# Substitutions in a minibinder against Cas6

The target was the CRISPR precursor RNA processing endoribonuclease Cas6, a RAMP protein from an Acidilobales archaeon.

Target sequence: MRAGSRLTSRVSSYIPKDHLENIISFSDGIYSTPYGEFRVSLDRVEVIGDLRSLSIDLSKGFRIVFITPTLISPKIMIPPLRKIMDRYKSARVGYATFPIPGLIYSYALRLWNKVAPEDLMLTRPNDRDDIYSYRIAVMGTALTEIIDHRINVKTVIIGRDDKGRLRKSRGFVGYIILNTHHKSSRKAMEKALALAKHLGIGRGRGIGLGEVDITPKHPVLQ

Starting binder sequence: GDDRRRRRRFRRGRALVLVVLELRVRVPPDTNIDEVSDYIRLLIPRHVALDGDDDTPVLIRIRRE

The two are predicted to dock like this:
Amino acid sequence: MRAGSRLTSRVSSYIPKDHLENIISFSDGIYSTPYGEFRVSLDRVEVIGDLRSLSIDLSKGFRIVFITPTLISPKIMIPPLRKIMDRYKSARVGYATFPIPGLIYSYALRLWNKVAPEDLMLTRPNDRDDIYSYRIAVMGTALTEIIDHRINVKTVIIGRDDKGRLRKSRGFVGYIILNTHHKSSRKAMEKALALAKHLGIGRGRGIGLGEVDITPKHPVLQ
Amino acid sequence: GDDRRRRRRFRRGRALVLVVLELRVRVPPDTNIDEVSDYIRLLIPRHVALDGDDDTPVLIRIRRE
Repeated sequence: MRAGSRLTSRVSSYIPKDHLENIISFSDGIYSTPYGEFRVSLDRVEVIGDLRSLSIDLSKGFRIVFITPTLISPKIMIPPLRKIMDRYKSARVGYATFPIPGLIYSYALRLWNKVAPEDLMLTRPNDRDDIYSYRIAVMGTALTEIIDHRINVKTVIIGRDDKGRLRKSRGFVGYIILNTHHKSSRKAMEKALALAKHLGIGRGRGIGLGEVDITPKHPVLQ
Repeated sequence: GDDRRRRRRFRRGRALVLVVLELRVRVPPDTNIDEVSDYIRLLIPRHVALDGDDDTPVLIRIRRE
């Protein structure tokens, strides 16, 4: 019998609190699966119950590392106005091959608002959420300076179609260094990007795509 | 607005937490990453995979040791 493969996994998810014991108890043991016998050991559990504790200081610039290929669509940059959306509703929009700053922010914002309780939602009183996401995508891009970058395009498999053919798309890996001058939204982005460090950005995060790391740049005295 | 009300209704009655698990997994030879990812997704409650057409609030990273 050949020796098995040894893998590590990091799983980040929002779950109901009352399912926590179940997911922990099923993460340590020997399991018969359709793919064979899996021997699973749980090395560490971290629970973050309060989203208020998540933040990254962005005021002095920051670095985003795209650890695994990131798939983001610029579709949110189409103005969410009825006449314009009706004209372009069926237009084909590919994935970006470069980390457009406001698009990154908009993906992080939407993910935060998908999971956050009402009192922690990142919204504006007079904007629909799709309008706010659009403004973040456009103004976030216009008001963010790209200091440096190294980005490589990657073709990835994102599934199979009905006939078993591989579905492929293009994303990117590498890093970008940013400094944002969009002060009115900075506090919202500090929270949203802190969540993105755990849940990633873009499509395919359940199969490991879109993992990012985001770190503040602190001026070193030398 | 009405979008905030819809999201509020969706989450009402549930306390959600962010959990991060670090796992070691030994699998049979020739098991591919997608098959391990399929299994790990079964550990996550189905109602967390909200709306199949939206991004789910999950990240599963798998690496060879």

All structures and binding effects described here were computed and would need to be confirmed by experiment.

## R11V + V17H

Introducing R11V + V17H lowered predicted binding. In helix 1, R11 had hydrogen-bonded to the backbone of target N113, K114 and A116, which valine's side chain could not do. In strand 1, H17 kept the backbone bond to target I15 but lost packing against target V47 and G49. Either loss may have contributed.

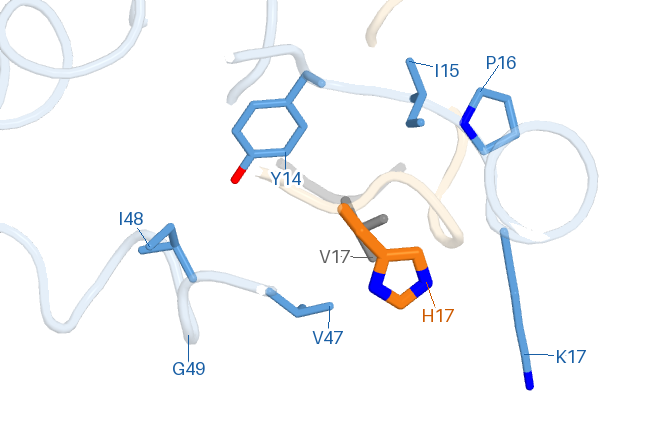
V17H near target I15, K17, V47 and G49, with the old side chain gray, the new one orange and target residues blue. Throughout, dashed lines are the polar contacts of just the one model drawn; only those that persist from model to model count as bonds in the text.

## L21S + L23F + E35R

Under L21S + L23F + E35R, modelled binding was worse than for the starting design. L21 in strand 1 had packed against target I23, L42 and V45, whereas serine kept only the backbone bond to target V11. F23 reached additional hydrophobic residues, and R35 in helix 2 barely grazed target Y35. Lost nonpolar packing at binder position 21 was a plausible cause.

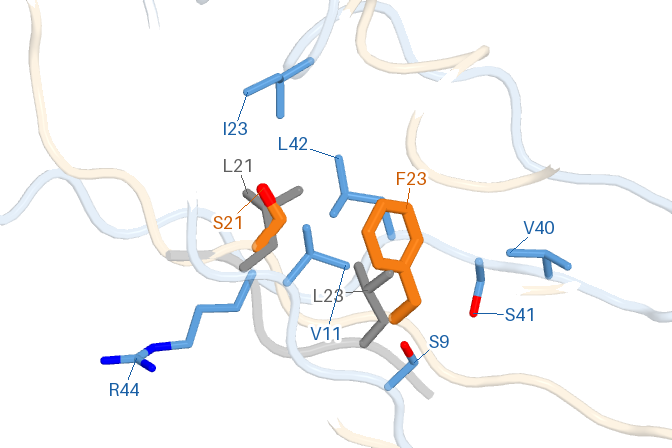
L23F and L21S near target V11, I23, V40 and L42.

## V17H + L59N

The V17H + L59N variant showed much poorer predicted binding. H17 retained valine's contacts. In strand 2, N59 still touched target L199 but traded packing against target R205 and E211 for a hydrogen bond to the R205 backbone. These modest changes did not explain so large a decline.

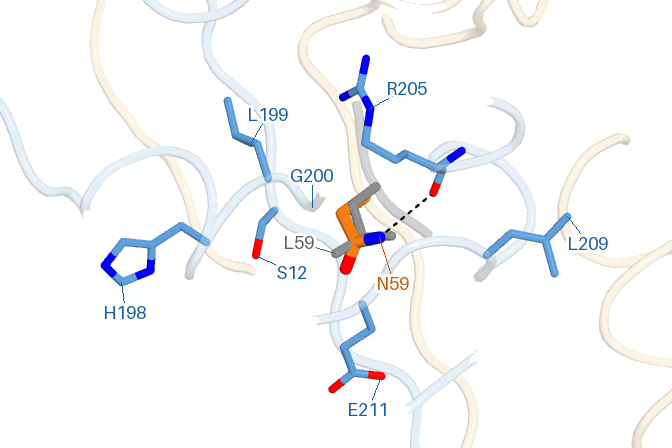
L59N near target S12, L199, R205 and E211.

## L21A + Y39D

L21A + Y39D sharply reduced predicted binding, and the binder could not be placed reliably. Alanine shortened the side chain that had reached target I23, L42 and V45. Aspartate replaced a helix 2 ring that had rested against target Y31, T33 and F38. Both removed nonpolar surface, a likely reason for the decline.

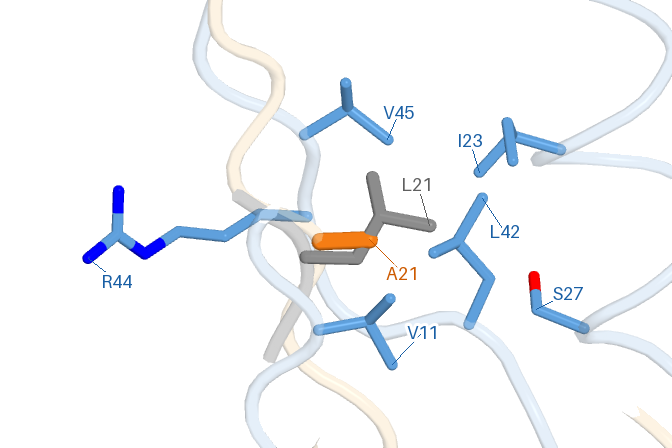
L21A near target I23, L42 and V45.

## Y39D + R41F

Introducing Y39D + R41F brought a large drop in computed binding, again with no dependable bound structure. R41 in helix 2 had only brushed target G206 and I207. The recurrence of Y39D suggested that the aromatic patch around target F38 suited a ring better than a carboxylate, although this substitution was not tested alone.

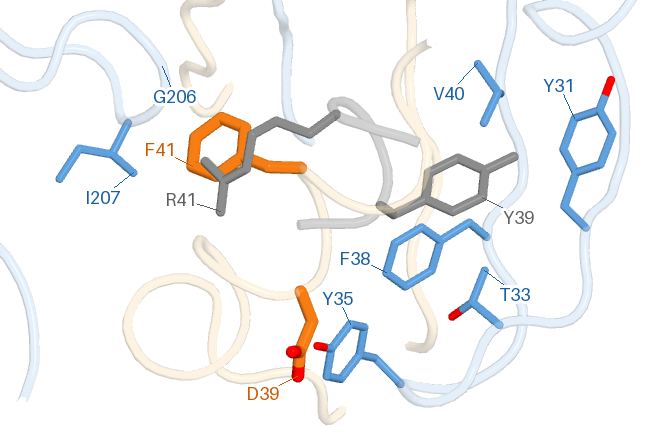
Y39D and R41F near target Y31, T33, F38 and I207, with the variant laid onto the earlier design's pose.

## V20R + P45R + L59N

Under V20R + P45R + L59N, predicted binding was better, and this became the best design so far. R20 in strand 1 added a salt bridge to target E46, despite lying near the positive target R10. R45 in helix 2 gave up proline's packing against target I15 and H19, and N59 lost contact with target R205 and E211. The salt bridge offered a possible, unisolated explanation.

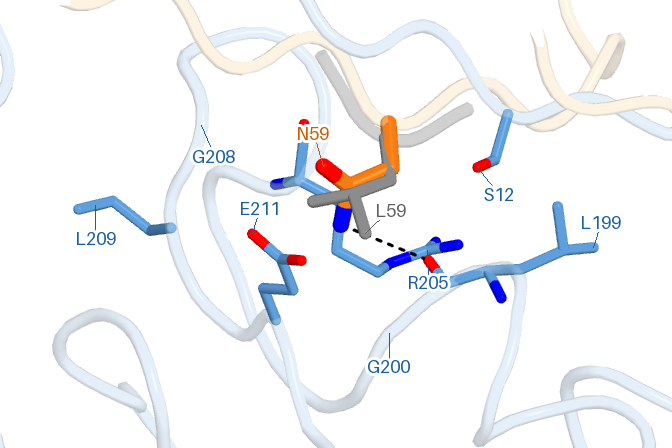
L59N near target S12, L199, R205 and E211.

## V17H + V19I + N59L

The V17H + V19I + N59L variant showed essentially unchanged predicted binding and was not retained. H17 touched target V47 instead of target K17, and I19 in strand 1 kept valine's contacts with target I15, L20 and V47. L59 restored packing against target R205 and E211, with no net benefit in this combination.

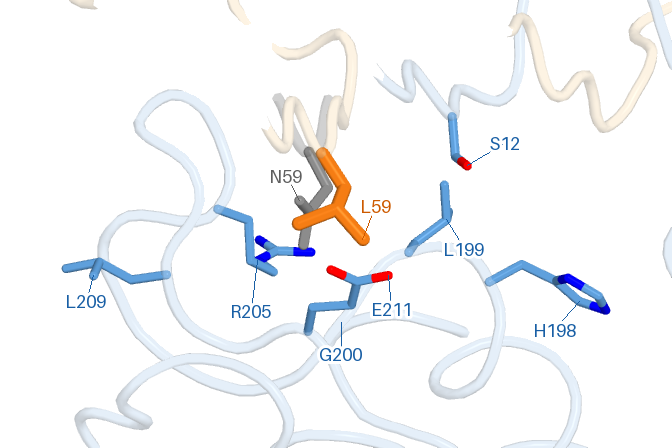
N59L near target L199, R205 and E211.

## D38E + R41M

Relative to the best design so far, D38E + R41M improved modelled binding, and both helix 2 substitutions were carried forward. D38 had no persistent target contact, whereas the longer glutamate formed a salt bridge with target R160. M41 preserved packing against target I207 without arginine's charge. Added reach and a better nonpolar match may both have helped.

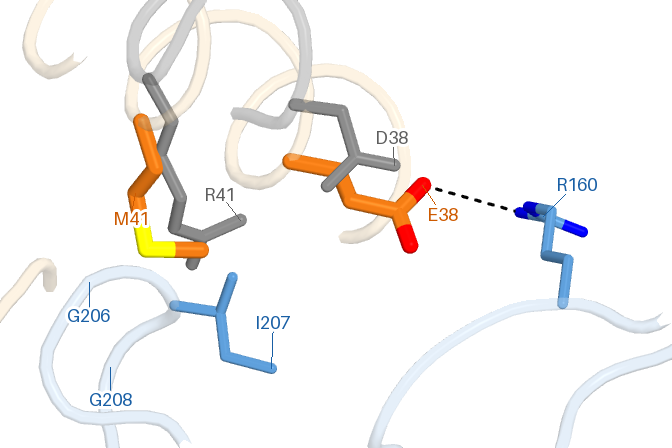
R41M and D38E near target R160, G206 and I207.

## R26K + I62S

Introducing R26K + I62S caused a steep decline in predicted binding. K26 in strand 1 kept the backbone bond to target R39 and no longer lay close to the like charge of target R6. In strand 2, S62 hydrogen-bonded to target S9 but lost isoleucine's packing against target L7. The polar bond may have been a poor replacement for that hydrophobic contact.

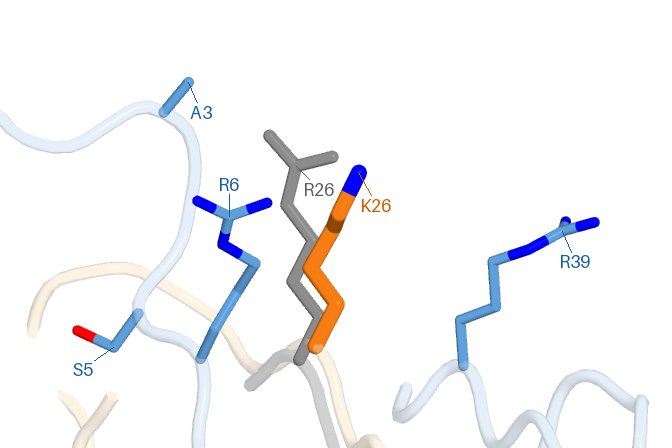
R26K near target R6 and R39.

## R11V + D54P

Under R11V + D54P, computed binding was about the same, and the pair was not adopted. In the best design so far, neither R11 nor the loop residue D54 held a lasting target contact, and their replacements made none. Little was therefore at stake at the interface.

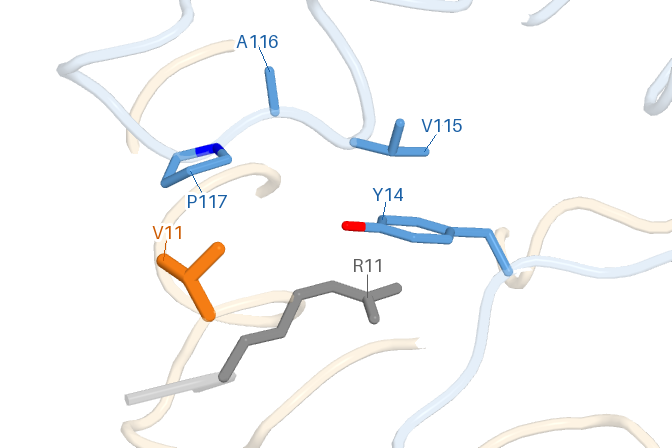
R11V near target V115, A116 and P117.

## V17H + D54P

The V17H + D54P variant showed better predicted binding and became the best design so far. H17 kept valine's contacts with target I15, K17 and V47, while P54 had no stable target partner. Proline may have stiffened the loop, but the substituted residues' contacts did not explain the gain. Both substitutions had appeared earlier without improvement, suggesting a dependence on context.

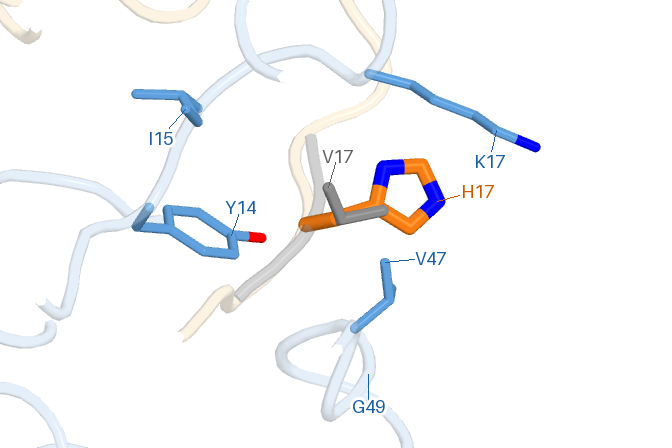
V17H near target I15, K17 and V47.

## P28A + R63E

P28A + R63E did essentially nothing to predicted binding and was set aside. In the loop after strand 1, A28 lost proline's packing against target G36 and F38 but gained a backbone bond to target E37, perhaps in compensation. Binder position 63 in strand 2 bonded to target T8 through its backbone, which probably explained its tolerance of charge reversal.

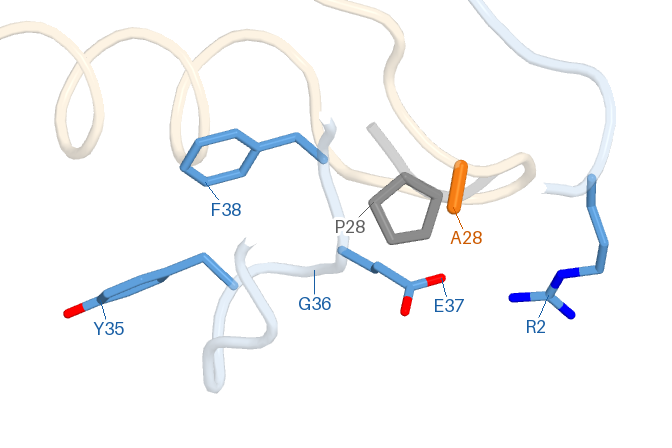
P28A near target G36, E37 and F38.

## V58L + R61K

Introducing V58L + R61K, both in strand 2, greatly weakened modelled binding. Binder position 58 met the target only marginally with either side chain. K61 kept the backbone bonds and the salt bridge to target E211 but lost packing against target R10 and T68. Arginine's broad, flat tip may have mattered, although an effect of L58 could not be excluded.

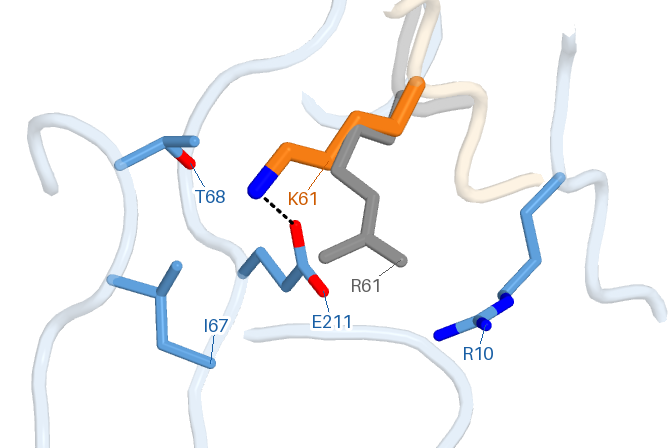
R61K near target R10, T68 and E211.

## R26E + N32D

Under R26E + N32D, predicted binding was largely unaffected, and the best design so far stood. E26 replaced an unfavorable charge pairing with salt bridges to target R6 and R39, while loop position 32 of the binder stayed out of steady contact. The cost of stripping water from the charges may have offset their attraction.

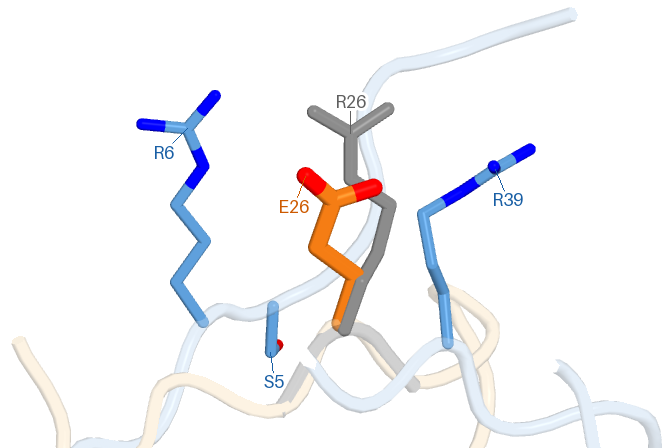
R26E near target R6 and R39.

## V25Y + M41D + L43R

The V25Y + M41D + L43R variant showed far poorer computed binding. In strand 1, Y25 hydrogen-bonded to target S9 but lost valine's contact with target F38. D41 largely withdrew from target I207, and R43 in helix 2 lay against target F26. Added bulk in the strand and charges beside hydrophobic residues were both plausible liabilities.

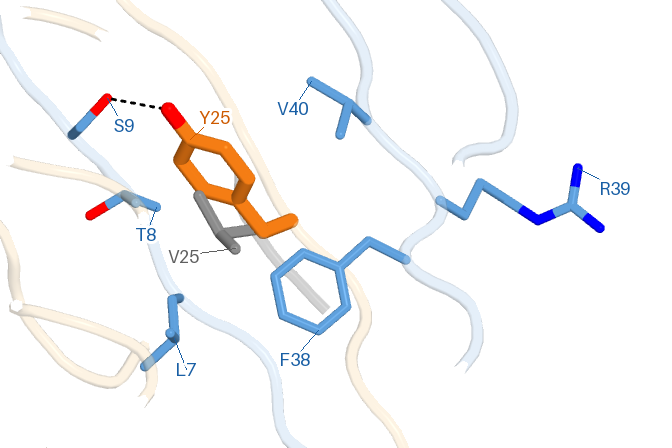
V25Y near target L7, S9, F38 and V40.

## L21S + V25I

L21S + V25I reduced predicted binding relative to the best design so far. S21 lost packing against target L20 and L42, and I25 kept contact with target V40 but not target F38. Every variant that shrank binder L21 had fared worse, supporting a need for hydrophobic bulk there, although none changed it alone.

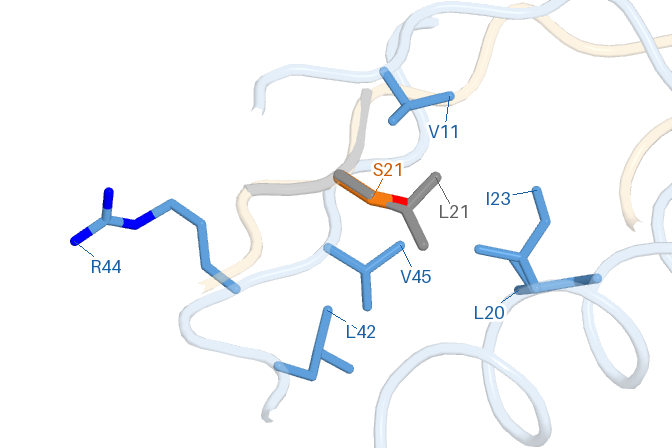
L21S near target V11, L20 and L42.

## The best design and what the target favored

The best design overall carried V17H, V20R, D38E, R41M, P45R, D54P and L59N. It was predicted to bind far better than the starting design, with a confidently modelled interface.

Final binder sequence: GDDRRRRRRFRRGRALHLVRLELRVRVPPDTNIDEVSEYIMLLIRRHVALDGDPDTPVNIRIRRE

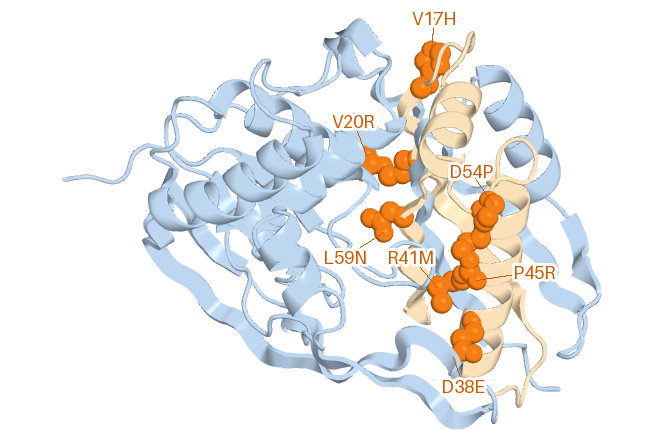
The whole final complex, with the target pale blue, the binder pale orange and side chains differing from the start as orange spheres.

Backbone pairing carried much of the interface. Binder residues 17–27 ran between target segments S5–I15 and R39–G49, while binder residues 59–65 paired with target R6–S12 and the loop around target R205.

The predictions favored hydrophobic side chains along these strands: leucine at binder position 21 against target L20 and L42, compact valine at 25 against target F38 and V40, and isoleucine at 62 against target L7. In helix 2, they favored an aromatic ring at 39 beside target F38 and methionine at 41 beside target I207. Favored charges on the binder were R20 facing target E46, E38 reaching target R160, and R61 facing target E211. These preferences were inferred from combined substitutions.

The predictions argued against small or polar residues at binder positions 21 and 62, aspartate at 39 or 41, and tyrosine at 25, and they urged caution over lysine at 61. Binder positions 26, 28, 32 and 63 tolerated change in some combinations, and added salt bridges did not always improve predicted binding.